Designing a minibinder against a DUF1376 protein

A histidine stood out on the long helix of the target, a polar ring set among leucines and alanines. The target was a DUF1376 domain-containing protein from a Betaproteobacteria bacterium, and the binder had 89 residues in three helices. All structures and binding effects described here came from computation, not experiment.

Target sequence: MSDAGYNFRSFTIPPHMLVALRRYVNERQRPGSFLQAVICNDLLLACGLADDDNLRNLPAFTGWLYNEAPSACWKSRENMEAWILEGDEQRAALAELHDQAAEARRQLERARCRT

Starting binder: GKKGKYGKEGMDALIENAESALKKLEKVEAEIDELDKLEKKDRDALKKVIKASKAAAKEIIKIFKDIKKNDPSISKKYVKKIAKVLAKQ

Predicted starting complex, target first:
């Protein structure tokens, strides 16, 4: 329940790493290299990139992905890259919609000033 | 894994954001209707542009809701659908 961390059996994800995982899933933004290795199912790279705390707690990271994250966003680099690409497209769509709304507001205000 | 709860929460935020843009367009459209002195030609031109923008917003909202409903599975088709909506303007 706490936003302080995530517990999985005797393993834990510290708060700053959990923030990064949630940002990846919810905002579809690229995480750091250790989390990319975990997300992409690259055990050798994850173990090589992990600091001692993350290494001893590696099962909590995979536990979180299995229990809390959509299956579409992990297990391979292809999945991770598609997840992030979709996020980029979603952000571009939102930016364009708000740009169009702002332009509509500007056109209305110009029309208002001319009448 | 489990339900992908966090992916659905992310889609809720995107849907709310897109609906905010649609509401802004609807407000501008209503304010155009209140401009009694605007010539019909100019009113029709403004409304045409706003209708196109509203249509794009509604399509994006529909796409985001479909992504949420499908348990945000990998869907390369949604990337293409979004791009197509943006290209139509």
């Amino acid at each position: 329940m706490s936003d302080a961390g995530y517990n999985f059996r005797s393993f834990t994800i510290p708060p700053h790493m959990l923030v990064a995982l949630r940002r990846y899933v919810n905002e579809r933004q690229r995480p750091g290299s250790f989390l990319q290795a975990v997300i992409c199912n690259d055990l050798l790279l994850a173990c090589g990139l992990a600091d001692d705390d993350n290494l001893r707690n590696l099962p909590a990271f995979t536990g979180w992905l299995y229990n809390e994250a959509p299956s579409a966003c992990w297990k391979s680099r292809e999945n991770m890259e598609a997840w992030i690409l979709e996020g980029d497209e979603q952000r571009a769509a939102l930016a364009e919609l708000h740009d169009q709304a702002a332009e509509a507001r500007r056109q209305l205000e110009r029309a208002r000033c001319r009448t | 894994g489990k339900k992908g709860k966090y992916g659905k929460e992310g889609m809720d935020a995107l849907i709310e954001n897109a609906e905010s843009a649609l509401k802004k367009l609807e407000k501008v459209e209503a304010e155009i209707d209140e401009l009694d002195k605007l010539e019909k030609k100019d009113r029709d031109a403004l409304k045409k542009v706003i209708k196109a923008s509203k249509a794009a917003a509604k399509e994006i909202i529909k796409i985001f809701k479909d992504i949420k409903k499908n348990d945000p599975s990998i869907s390369k088709k949604y990337v293409k659908k979004i791009a197509k909506v943006l290209a139509k303007q």

At the outset, the binder's first two helices lay against target Leu94, Leu97, His98 and Ala101. Binder Glu31 paired with target Arg105 and Arg112, while binder Tyr6 reached a separate patch around target Trp64. Each variant was made by mutating the best design so far.

1. The first variant combined Gly4 to Ser, Asn17 to Lys and Pro72 to Gly. Predicted change in binding: essentially none. Ser4 and Gly72 gained hydrogen bonds to target Glu68 and Arg28, respectively, but binder positions 17 and 24 lost their side-chain bonds to target His98. Gains and losses may have cancelled, and the starting design was kept.

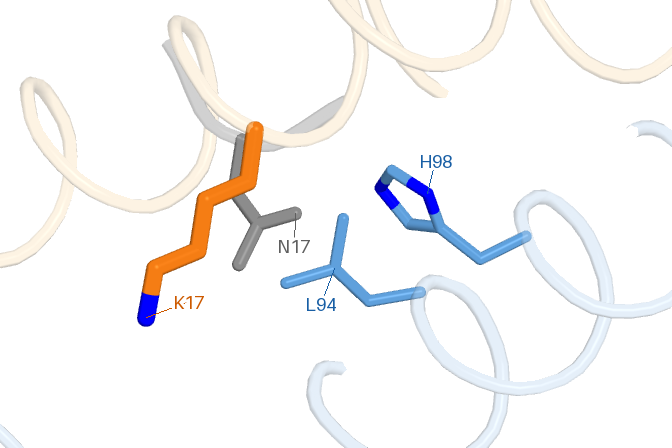
Asn17 to Lys beside target Leu94 and His98, with the old side chain gray, the new one orange and target residues blue. Dashes in these pictures mark polar contacts in a single prediction; some don't hold up in repeat predictions, and the text doesn't count them.

2. Should the binder carry Lys24 to Glu, Leu35 to Ala and Ile82 to Glu, the prediction was that affinity would fall. Position 24 traded its hydrogen bond to target His98 for a salt bridge with target Arg105. However, Ala35 no longer reached target Leu108, and Glu82 made no lasting contact. Lost packing perhaps outweighed the new charge pair.

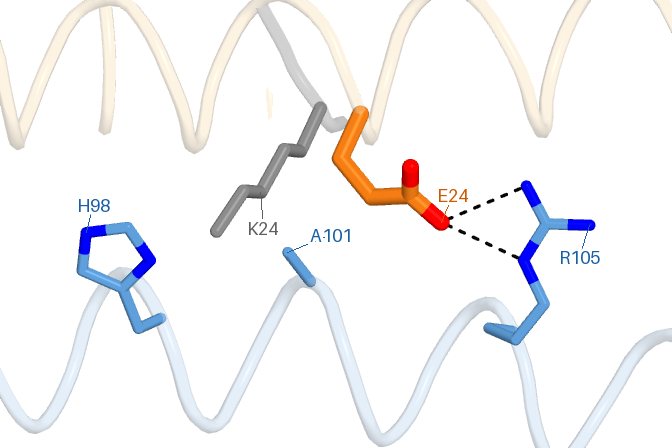
Lys24 to Glu with target His98, Ala101 and Arg105.

3. As a result of Gly4 to Val, Ala57 to Met and Ser73 to Ile, predicted affinity held. Met57, in the second helix, reached beyond target Leu97 to Gln100 and Ala101, while binder Lys24 and Leu25 left that alanine. The longer side chain seemed merely to redistribute packing, and the variant was not kept.

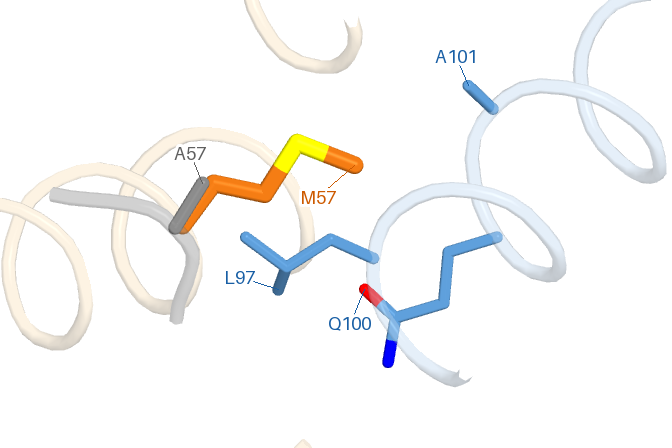
Ala57 to Met with target Leu97, Gln100 and Ala101.

4. The variant with Lys5 to Asn, Ser53 to Asp and Ile74 to Met seemed, in the model, to bind less strongly than the best design so far. Ser53 had hydrogen-bonded to target Gln100, whereas Asp53 paired with target Arg105 in a different pose. The added charge may have favored that rearrangement.

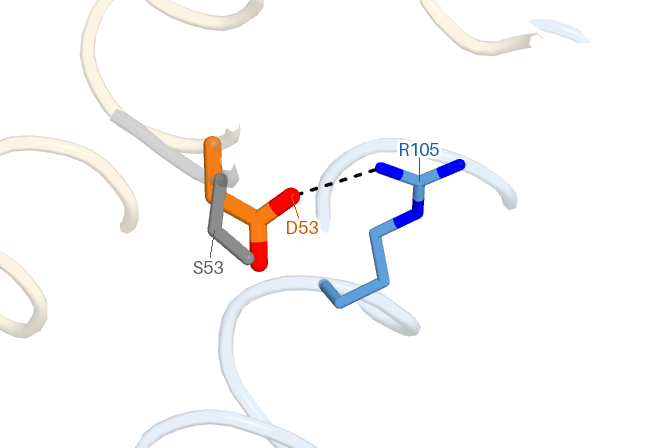
Ser53 to Asp with target Arg105, the old binder overlaid on the new pose.

5. Next came Tyr6 to Leu, Glu9 to Arg and Ile67 to Thr. Expected effect on binding: little or none. Leu6 gave up tyrosine's hydrogen bond to target Arg22 but covered the same patch and added target Asn26, suggesting that a nonpolar side chain sufficed there. The starting design remained in place.

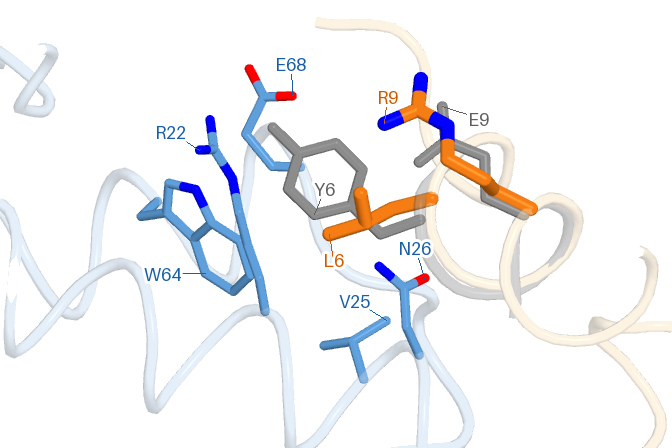
Tyr6 to Leu and Glu9 to Arg with target Arg22, Val25, Asn26 and Trp64.

6. Should the binder carry Tyr6 to Leu, Gly7 to Phe and Val79 to Ala, its affinity was expected to rise. Gly7, early in the first helix, had only grazed the target, whereas Phe7 rested against target Pro70 and Trp83. Ala79 lost most of valine's contact with target Glu86 and Glu89. Covering the proline and tryptophan rings plausibly helped, although no mutation was tested alone. All three were carried forward.

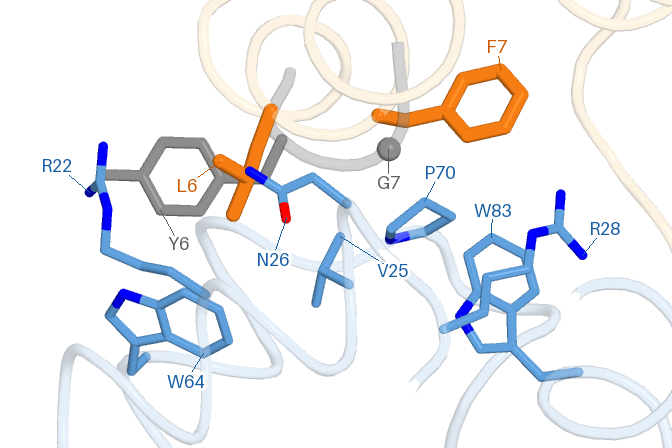
Tyr6 to Leu and Gly7 to Phe with target Val25, Trp64, Pro70 and Trp83.

7. After Leu6 to Tyr, Lys27 to Gln and Glu31 to Asp, computed affinity stayed level. Tyr6 recovered its hydrogen bond to target Arg22. The shorter Asp31 kept the salt bridge to target Arg105 and lost target Arg112 and Leu108, but also escaped the like charge of target Glu109, a possible compensation. These mutations were not retained.

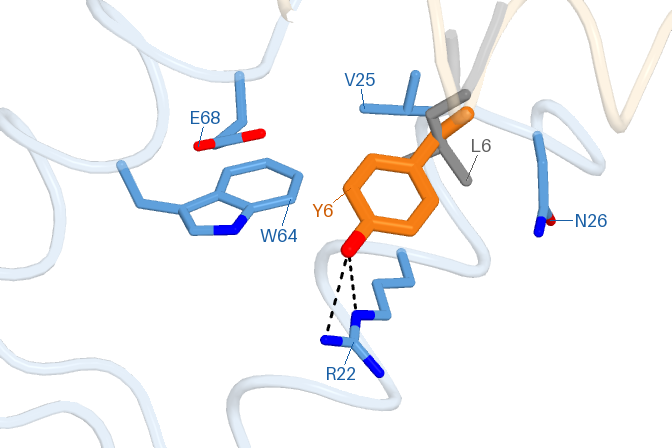
Leu6 to Tyr with target Arg22, Val25, Asn26 and Trp64.

8. The variant with Leu14 to Met, Leu38 to Phe and Ala56 to Glu was predicted to bind far less strongly than the best design so far. The pose changed: position 14 moved from target Gln90 and Leu94 to the end of that helix, Phe38 arrived at target Gln90, and Glu56 paired with target Arg112. So broad a shift obscured which mutation was responsible.

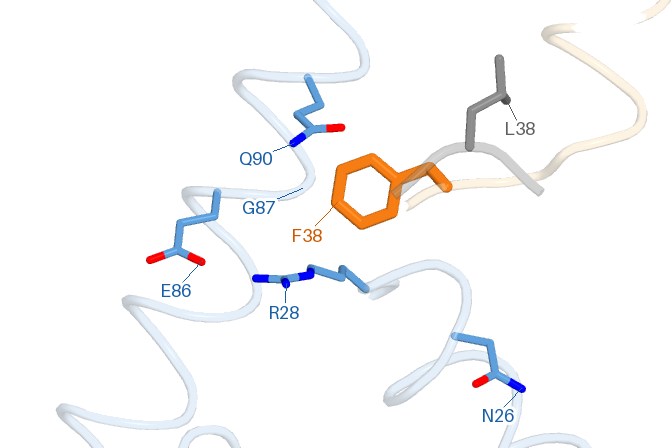
Leu38 to Phe with target Glu86, Gly87 and Gln90, the old binder overlaid on the new pose.

9. This variant joined Ala18 to Glu, Leu38 to Ile and Ile60 to Val. Direction of predicted binding: downward. Ala18 had sat near target Leu94 and Leu97, but in an altered pose Glu18 paired with target Arg112, and Ile38 met target Leu94. A carboxylate may have been poorly suited to the original nonpolar surroundings.

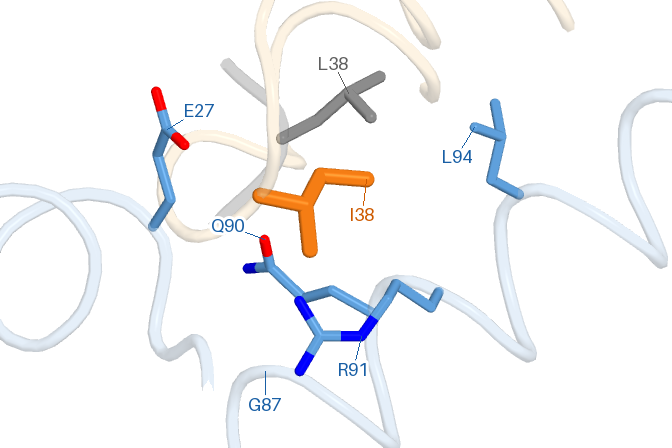
Leu38 to Ile with target Gln90, Arg91 and Leu94, the old binder overlaid on the new pose.

10. Were the binder to carry Leu14 to Tyr, Leu25 to Arg and Leu35 to Phe, its modelled affinity would drop. Tyr14 added hydrogen bonds to target Glu27 and Arg91, and Arg25 to target Leu97 and Gln100. Binder Ser53 lost its own bond to that glutamine, and position 35 lost target Ala111. The new bonds perhaps failed to repay the cost of removing water from polar groups.

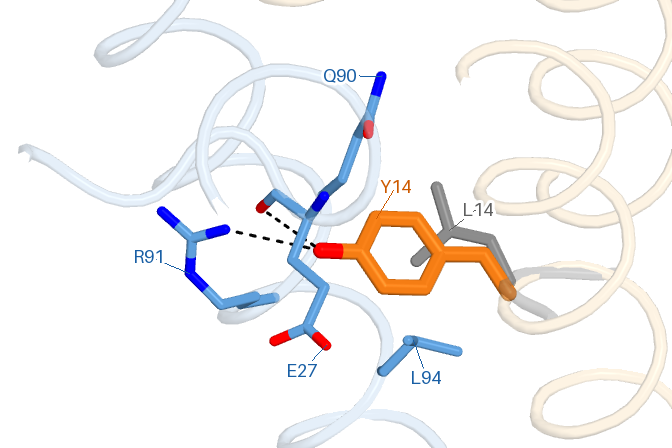
Leu14 to Tyr with target Glu27, Gln90, Arg91 and Leu94.

11. Following Ser20 to Asn, Leu38 to Asn and Ile50 to Val, predicted affinity held steady. The smaller Val50 only brushed target Ala104, where isoleucine had packed, and Asn38 lost a faint contact. A new salt bridge between binder Asp42 and target Arg114 may have compensated. Variant 6 remained the best design so far.

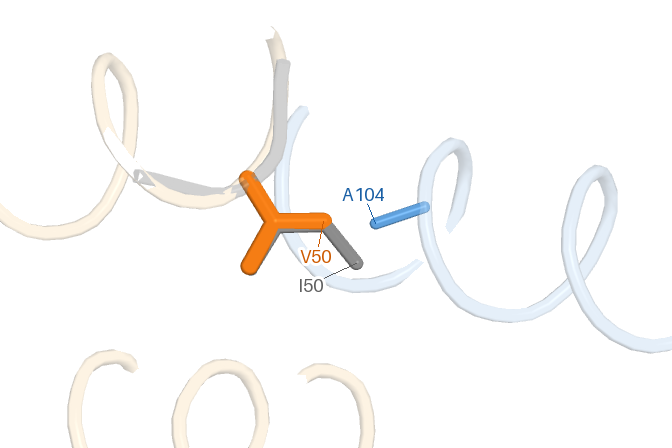
Ile50 to Val with target Ala104.

12. With Phe7 to Met, Ala21 to Leu and Glu31 to Leu, the modelled variant appeared to bind far more weakly than the best design so far. Leu31 still touched target Leu108 but could not form salt bridges with target Arg105 and Arg112. Met7 lost target Pro70, and hydrogen bonding to target His98 diminished beside the bulkier Leu21. Any of these losses could have contributed.

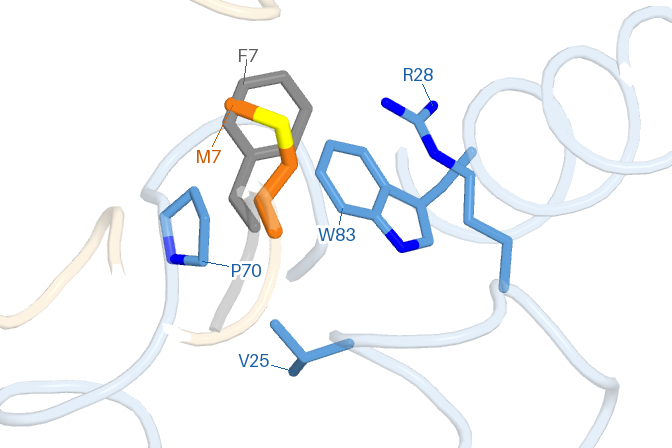
Phe7 to Met with target Pro70 and Trp83.

13. The next mutations were Lys37 to Tyr, Ala79 to Gly and Ile82 to Val. Computed shift in binding: negligible. Tyr37, in a loop, kept its contact with target Thr115 and gained a hydrogen bond to the backbone of target Ala111. Positions 79 and 82 touched the target only lightly before and after, so perhaps had little to lose. Nothing was carried forward.

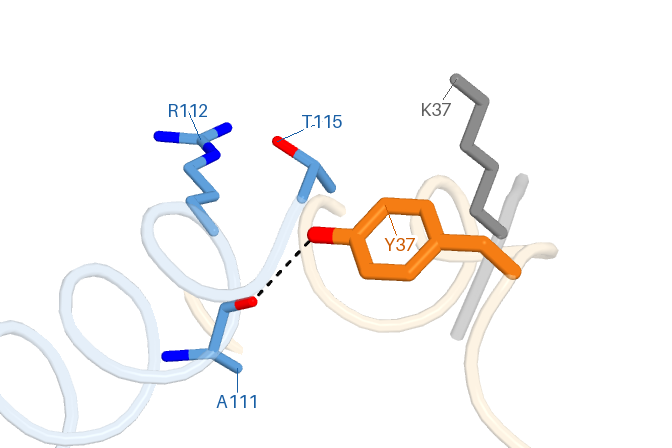
Lys37 to Tyr with target Ala111, Arg112 and Thr115.

14. Should the binder carry Ala18 to Val, Ile74 to Tyr and Gln89 to Thr, its affinity was expected to stay about the same. Val18 nestled against target Leu94 and Leu97, which alanine had scarcely reached. Against that, position 74 lost target Ala82 and binder Phe64 lost target Leu94. The exchange looked even, and the variant was set aside.

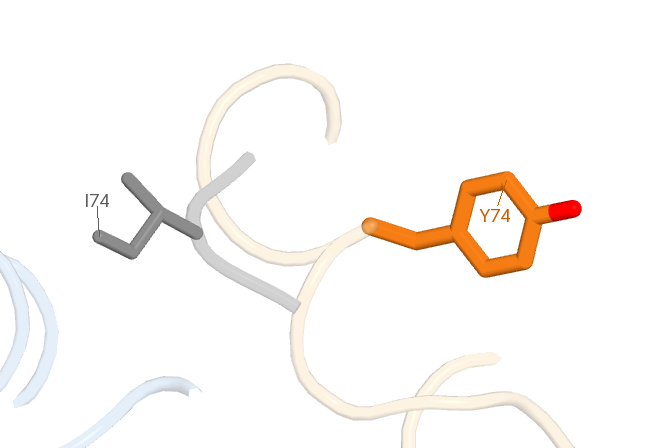
Ile74 to Tyr, the old binder overlaid on the new pose, with no target residue near enough to draw.

15. As a result of Phe7 to Ala, Pro72 to Gly and Ile74 to Asn, predicted affinity increased. Ala7 still met target Pro70 and Trp83, so that contact needed no aromatic ring. The loop positions 72 and 74 loosened their hold, while binder Met11, Ile60 and Ile67 gained packing on the target's long helix. Less bulk and a more flexible loop may have let the helices settle. These mutations were kept.

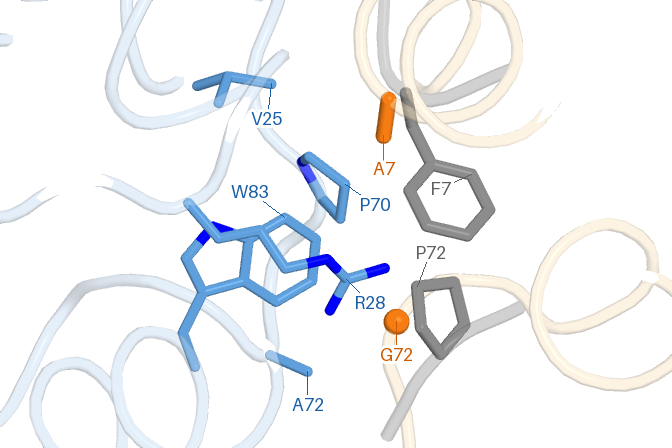
Phe7 to Ala and Pro72 to Gly with target Pro70, Ala72 and Trp83.

16. The variant with Glu31 to Lys, Asp71 to Gln and Ser75 to Val seemed, by prediction, to bind far less strongly than the best design so far. The binder took another pose, with Lys31 against target Leu97 and away from the arginines that glutamate had engaged. Val75 lacked serine's hydrogen bond to target Glu86. Repulsion from the reversed charge was a plausible cause, though not an isolated one.

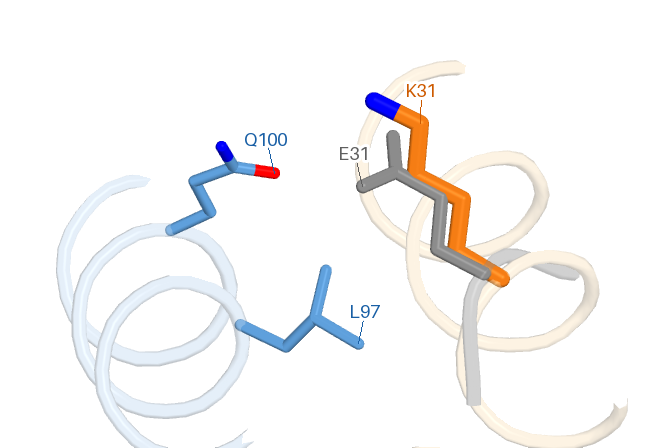
Glu31 to Lys with target Leu97 and Gln100, the old binder overlaid on the new pose.

Variant 15 was the best overall, with a confidently modelled interface and far better predicted binding than the start. Its net mutations were Tyr6 to Leu, Gly7 to Ala, Pro72 to Gly, Ile74 to Asn and Val79 to Ala.

Final binder: GKKGKLAKEGMDALIENAESALKKLEKVEAEIDELDKLEKKDRDALKKVIKASKAAAKEIIKIFKDIKKNDGSNSKKYAKKIAKVLAKQ

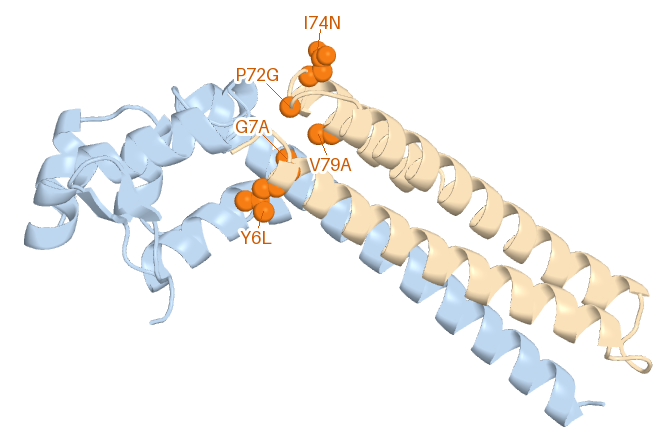
The final complex, with the target pale blue, the binder pale orange and side chains that differ from the start as orange spheres.

The predictions favored a largely nonpolar binder face, including Leu14, Ala21, Leu25, Val28, Leu35, Ile60 and Phe64, along the target helix from Gln90 to Leu108. Polar contacts accompanied it, with binder Asn17, Ser53 and Ser75 bonding to target His98, Gln100 and Glu86, respectively. Binder position 31 appeared to need an acid, Glu or Asp, facing target Arg105. Position 6 accepted Leu or Tyr, and Ala sufficed at position 7 alongside Gly72 and Asn74.

The predictions disfavored variants that removed the acid at binder position 31, introduced one at 18, 53 or 56, or replaced Leu14 or Leu35. Because mutations always came in groups, these cautions remained inferences, but every variant that moved the binder into a different pose was predicted to bind more weakly.